User: The target is a Burkholderia protein annotated as a metal ABC transporter ATPase, possibly just one domain. Its site is mostly helical, with a hydrophobic patch beside several acidic residues.

Target sequence: MGIWMQIAYFGFAGSTQLEAEASIHLMSLEQFSTHLAGCHLAIEAMDASTRQPRYDVRLDLIMRNGEFRPVPHMTGADPMDALERAFDLAERQLATTAGTGTHENRR

Starting nanobody, numbered sequentially like the target: DVQLQASGGGSVQAGGSLRLSCVASQNINPNKPSGWYRQVPGSQRERVALIAGDMTAYAGSVEGRFTISRDNAKNSIYLQMNNLKPEDSAVYYCRADLGEYYWGQGTQVTVSS

How do they meet?

Advisor: All structures and binding effects here are computed, not measured. In the binder's CDR2 loop, Leu50, Ala52, Met55 and Ala57 gather around target Ile24. In CDR1, Pro33 rests against target His25 and Lys32 forms a salt bridge with target Glu91. Framework Arg47 pairs with target Glu21, Asp78 and Glu84, and CDR3 Arg95 also reaches Glu84.

User: What does the binder replacement Met55→Tyr do in the first round?

Advisor: Met55 touches target Met1, Ser23, Ile24 and Met27. Predicted affinity increases, making this the current lead. Tyrosine keeps the same partners, and its ring may cover them more fully.

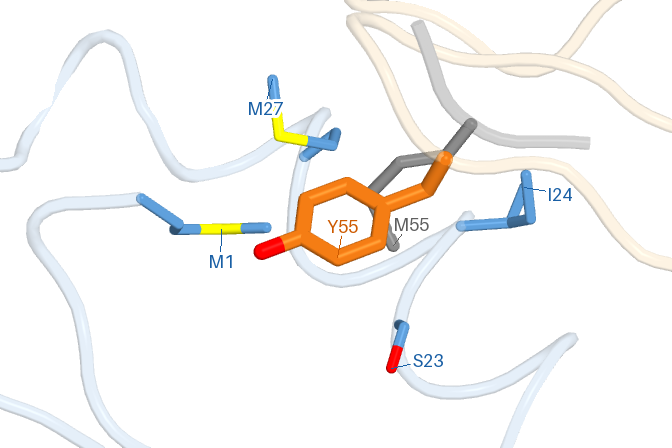
Met55→Tyr, with the old side chain gray, the new one orange, and target Met1, Ser23, Ile24 and Met27 blue. Each close-up shows one of several predicted models, with close polar atoms joined by dashes; the text counts only contacts that most of the models share.

User: What about Pro33→Glu with Ala59→Tyr?

Advisor: Pro33 now sits against target Ile24 and His25, while CDR2 Ala59 grazes target Gln17. The pair is predicted to be very damaging. No reliable pose emerges, so contacts cannot explain it, though glutamate may suit this acidic site poorly.

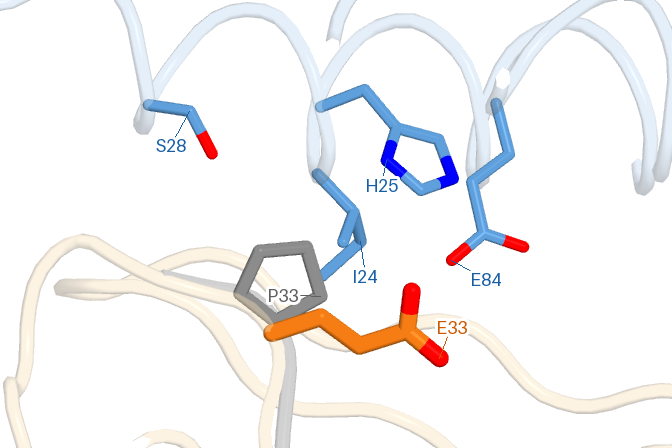
Pro33→Glu, overlaid on the earlier pose, with target Ile24, His25 and Glu84.

User: And Tyr55→Ile with Asp97→Asn?

Advisor: Tyr55 covers target Met1, Ser23, Ile24 and Met27; CDR3 Asp97 has no lasting contact. This variant is predicted to bind more tightly and becomes the current lead. Ile55 keeps all but Met1, and Asn97 remains unengaged. Isoleucine may fit the patch well, or removing a negative charge may ease repulsion.

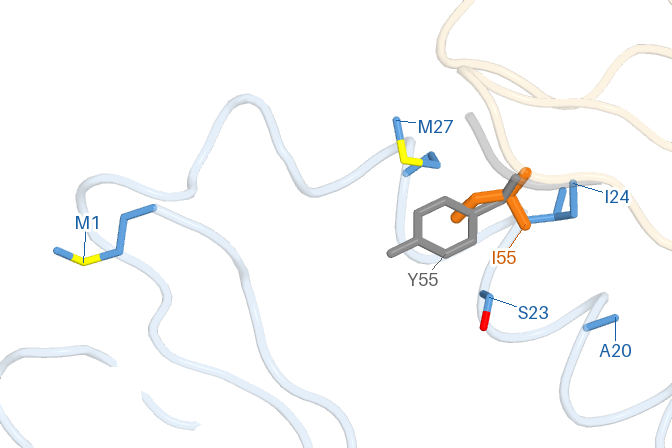
Tyr55→Ile with target Ser23, Ile24 and Met27.

User: How does Ala57→Met fare?

Advisor: Ala57 lies against target Ala20 and Glu21. Predicted affinity decreases sharply, so alanine stays. Methionine keeps Ala20 but loses Glu21, suggesting that the longer chain fits awkwardly in this design.

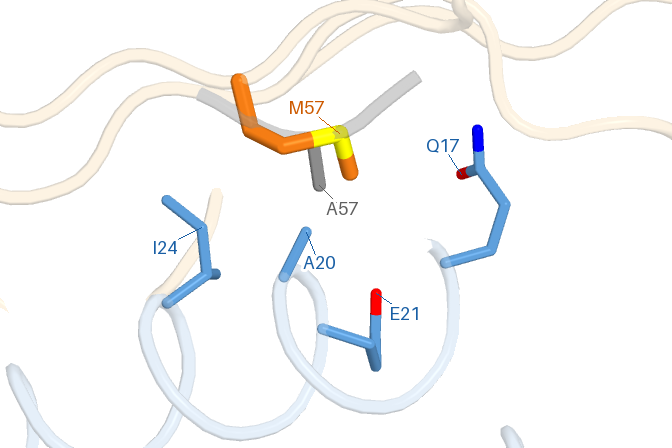
Ala57→Met with target Ala20 and Glu21.

User: What happens with Pro33→Arg and Leu50→Ile?

Advisor: Pro33 contacts target Ile24 and His25, and Leu50 spans target Glu21 and Ile24. The combination is expected to hurt greatly. The binder cannot be placed with confidence; losing proline's rigidity or leucine's shape could be responsible.

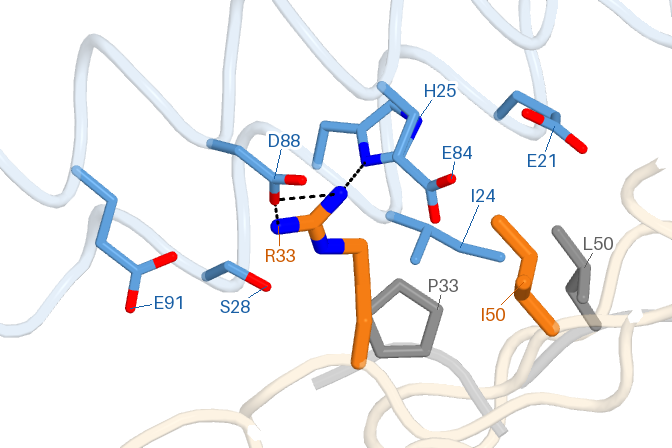
Pro33→Arg and Leu50→Ile with target Glu21, Ile24 and His25.

User: And Asn31→Met with Ile55→Lys?

Advisor: In CDR1, Asn31 shares a backbone hydrogen bond with target Ser28; Ile55 touches target Ser23, Ile24 and Met27. The pair is expected to help, and both enter the current lead. Met31 adds further backbone bonding to Ser28 and leans on target Met27 and Glu30. Lys55 keeps isoleucine's partners, probably through its hydrocarbon stem. Either the added packing or the positive charge could explain the gain.

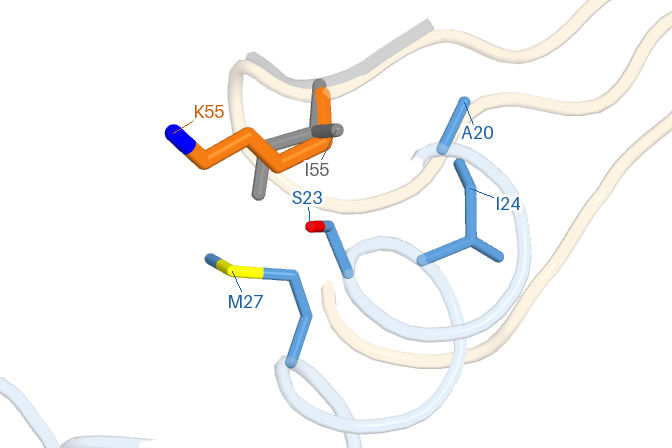
Ile55→Lys with target Ser23, Ile24 and Met27.

User: What about Leu50→Phe with Ala52→Leu?

Advisor: Leu50 meets target Glu21 and Ile24, and Ala52 meets target Ile24 and Met27. The variant is predicted to bind far more weakly. Phe50 keeps only Ile24, and Leu52 only Met27. The binder shifts and Met31 loses its bonds to target Ser28, as though the extra bulk pries CDR1 away.

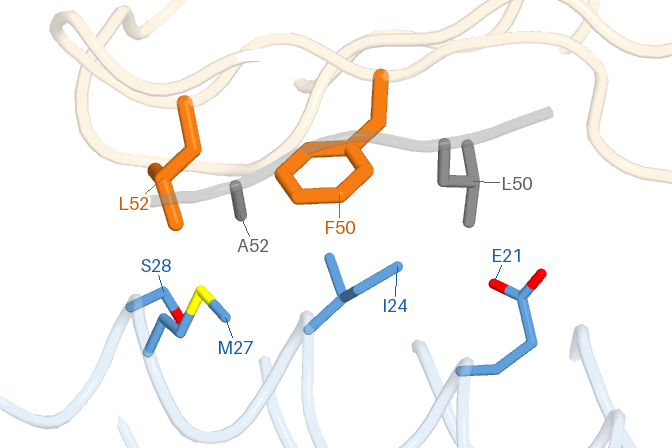
Leu50→Phe and Ala52→Leu with target Glu21, Ile24 and Met27.

User: Suppose Leu50→Phe comes with Thr56→Val.

Advisor: Leu50 rests on target Glu21 and Ile24, while CDR2 Thr56 skims target Ala20 and Ile24. Predicted affinity decreases steeply. Phe50 again loses Glu21, Val56 only brushes target Met27, and binder Arg47 lets go of target Asp78 and Met80. The ring may be disturbing its neighbours, although its effect is not isolated.

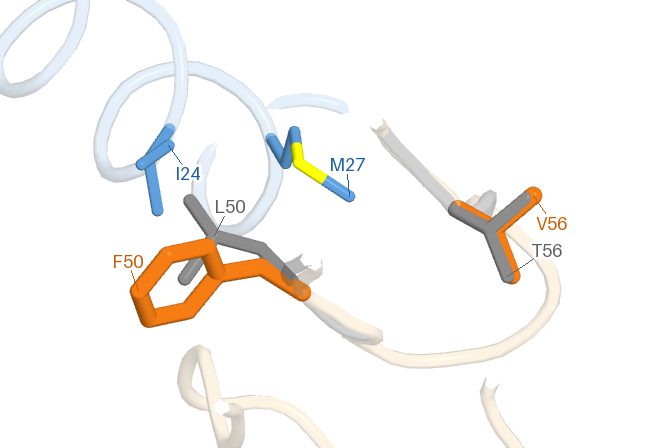
Leu50→Phe and Thr56→Val with target Ile24 and Met27, the earlier binder overlaid on the new pose.

User: How about Met31→Leu with Thr56→Ile?

Advisor: Met31 lies against target Met27 and Glu30 and bonds to Ser28; Thr56 grazes target Ala20 and Ile24. These replacements are expected to hurt. Both new residues preserve those contacts, which leaves the decline unexplained.

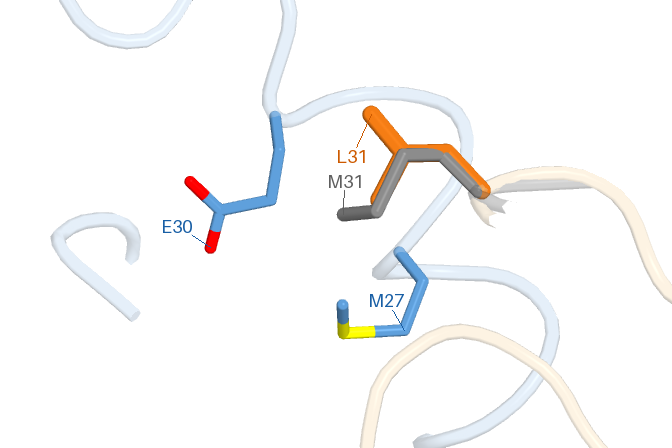
Met31→Leu with target Met27 and Glu30.

User: And Lys55→Ser with Ala57→Leu?

Advisor: Lys55 covers target Ser23, Ile24 and Met27, and Ala57 adjoins target Ala20 and Glu21. Together they are predicted to be severely damaging to replace this way. No dependable pose results. Serine may cover too little of the patch, or leucine may crowd the helix.

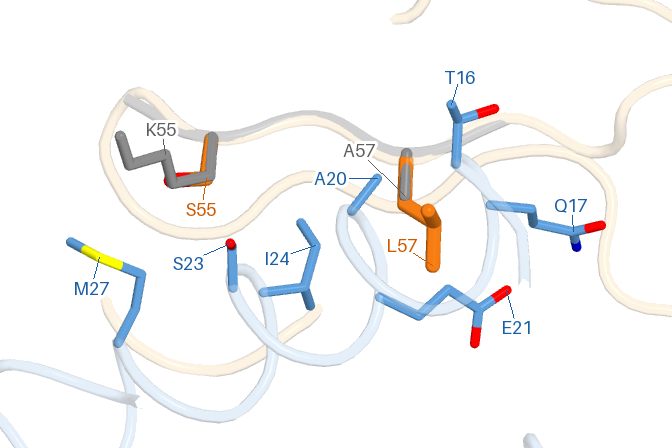
Lys55→Ser and Ala57→Leu, overlaid on the earlier pose, with target Ala20, Ile24 and Met27.

User: What does Ala57→Met do in the current lead?

Advisor: Ala57 still touches target Ala20 and Glu21. This time methionine is predicted to be tolerated, with no clear gain, so alanine stays. Met57 trades Glu21 for target Met80, and binder Arg47 gains salt bridges to target Asp81 and Glu84. These may compensate, suggesting that the cost of a replacement depends on the surrounding design.

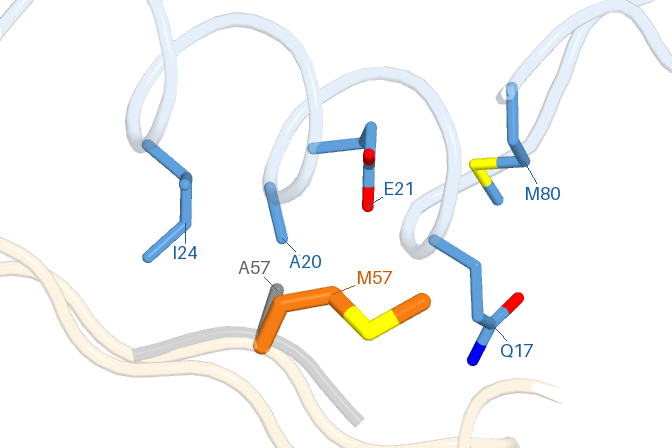
Ala57→Met with target Ala20, Glu21 and Met80.

User: What about Met31→Leu with Ala57→Tyr?

Advisor: Met31 engages target Met27, Ser28 and Glu30; Ala57 meets target Ala20 and Glu21. Predicted affinity decreases. Tyr57 adds target Gln17, Ile24 and Met80, but Leu31 loses Glu30 and some bonding to Ser28. Broader contact need not mean a better fit, and either replacement could carry the cost.

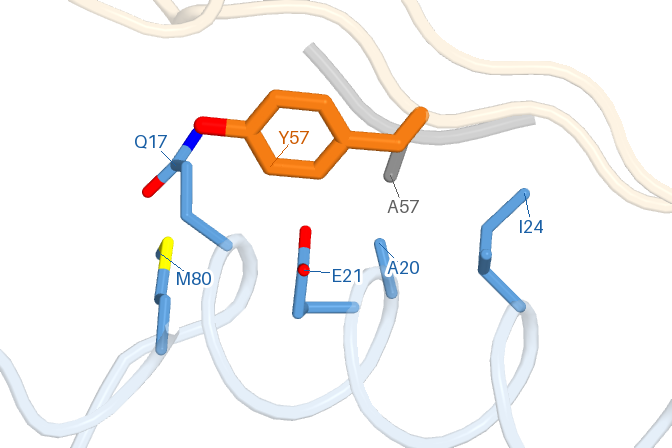
Ala57→Tyr with target Gln17, Ala20, Glu21, Ile24 and Met80.

User: And Met31→Leu with Lys32→Arg?

Advisor: Met31 has those same partners, while Lys32 touches target Ser28 and pairs with Glu91. The design is predicted to bind more weakly. Arg32 bridges to target Asp88 and Glu91 but leaves Ser28, and Leu31 again loses target Glu30. Every Leu31 variant declines, hinting that flexible, unbranched methionine fits better, though leucine is never tried alone.

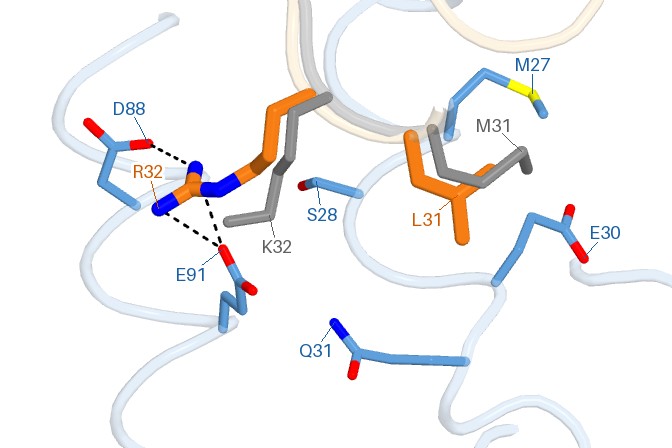
Met31→Leu and Lys32→Arg with target Met27, Glu30, Asp88 and Glu91.

User: How does Leu50→Phe fare with Asp54→Gln?

Advisor: Leu50 contacts target Glu21 and Ile24; CDR2 Asp54 just brushes target Met27. This round is expected to hurt badly. Phe50 retains only Ile24, Gln54 finds no stable partner, and the binder moves, separating Met31 from target Met27 and Ser28. Phenylalanine accompanies a large loss in each pairing, making its bulk the likely cause.

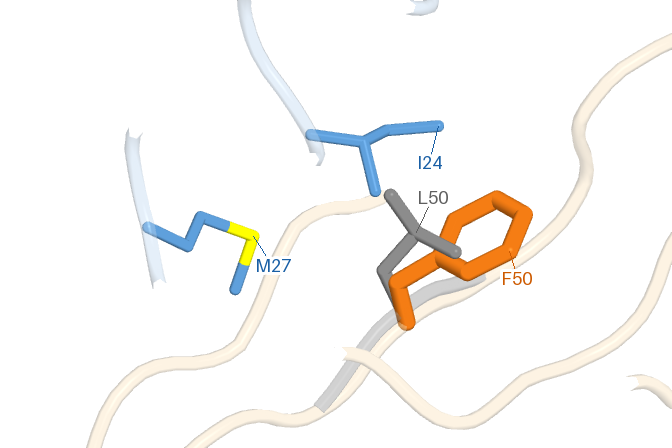
Leu50→Phe with target Ile24 and Met27, the earlier binder overlaid on the new pose.

User: What about Leu50→Val with Tyr58→Phe?

Advisor: Leu50 spans target Glu21 and Ile24, and CDR2 Tyr58 skims target Gln17. The pair is predicted to be damaging. Phe58 still skims Gln17, while Val50 loses Glu21. Since both smaller and larger residues lose that contact, leucine's particular shape may matter.

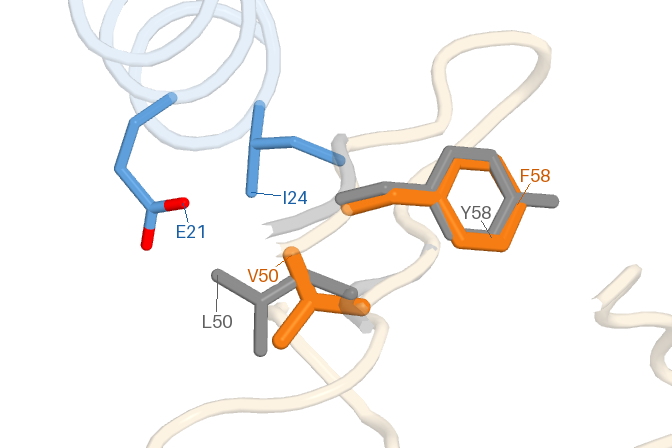
Leu50→Val and Tyr58→Phe with target Glu21 and Ile24.

User: And Gly53→Leu with Arg95→Ile?

Advisor: CDR2 Gly53 lightly contacts target Met27, and Arg95 forms a salt bridge with target Glu84. Predicted affinity decreases greatly, with no trustworthy pose to inspect. Isoleucine cannot supply the charge pair, and replacing glycine might strain the loop.

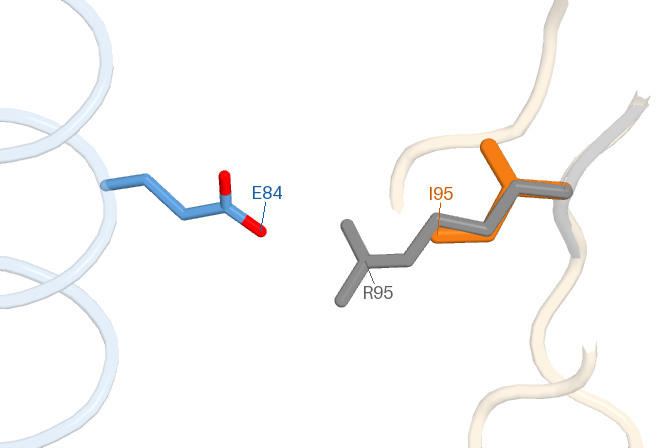
Arg95→Ile, overlaid on the earlier pose, with target Glu84.

User: What does Pro33→Val do alone?

Advisor: Pro33 nestles against target Ile24 and His25. With valine, the nanobody is predicted to bind much more weakly. Val33 loses His25, and neighbouring Lys32 leaves target Ser28. Proline's ring probably both fits the helix surface and holds CDR1 in shape, which would also fit the glutamate and arginine results.

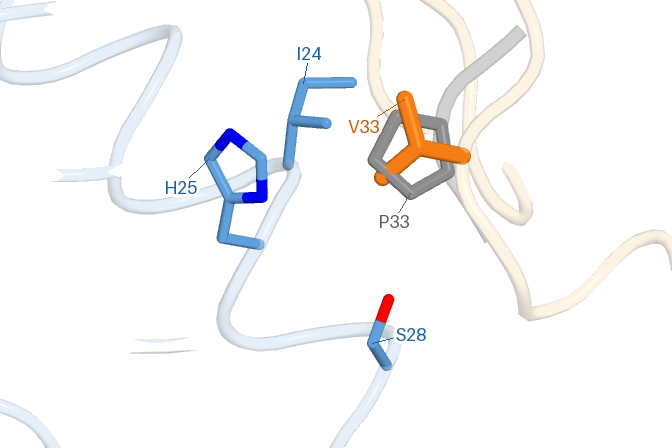
Pro33→Val with target Ile24, His25 and Ser28.

User: And Met31→Gly with Ala52→Gln?

Advisor: Met31 engages target Met27, Ser28 and Glu30, and Ala52 sits against target Ile24 and Met27. The change is predicted to be highly damaging, and the pose is uncertain. Glycine may sacrifice packing and loosen the loop, while glutamine may be too large and polar for the patch.

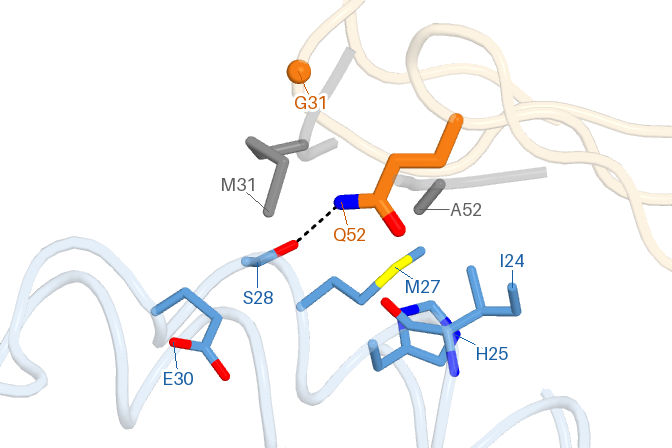
Met31→Gly and Ala52→Gln with target Ile24, Met27 and Glu30.

User: Which design comes out best overall?

Advisor: The lead from round six, carrying Asn31→Met, Met55→Lys and Asp97→Asn relative to the start. It is predicted to bind far more tightly than the starting nanobody, with a confidently modelled interface.

Its sequence: DVQLQASGGGSVQAGGSLRLSCVASQNINPMKPSGWYRQVPGSQRERVALIAGDKTAYAGSVEGRFTISRDNAKNSIYLQMNNLKPEDSAVYYCRANLGEYYWGQGTQVTVSS

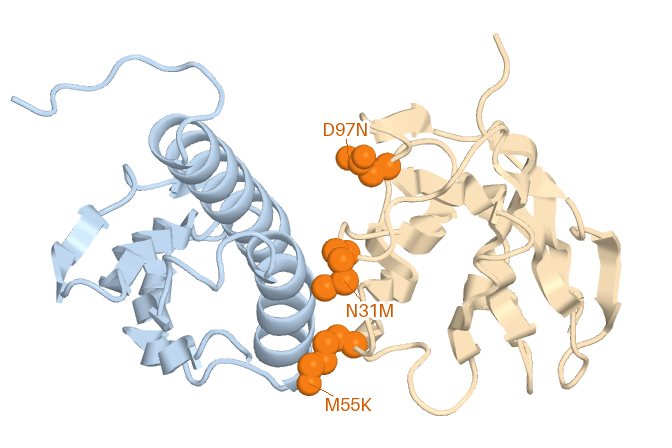
The final complex, with the target pale blue, the binder pale orange and side chains that differ from the start as orange spheres.

User: What does this target want from a binder?

Advisor: The predictions favor a close fit around target Ile24, His25 and Met27: proline at binder position 33, leucine at 50 and small alanines at 52 and 57. Position 55 accepts varied side chains with substantial nonpolar surface, including tyrosine, isoleucine and lysine. Methionine at 31 extends the packing to target Glu30 while its backbone bonds to target Ser28.

Around that core, they favor positive charge, with binder Lys32 facing target Glu91, Arg47 facing Glu21 and Asp78, and Arg95 facing Glu84. Arg47 is never replaced, so its role rests on modelled contacts alone.

They argue against replacing Pro33, adding bulk at 50 or 52, or putting leucine or glycine at 31, and enlarging 57 is neutral at best. Most of these preferences come from paired replacements, so the evidence is most direct for keeping Pro33.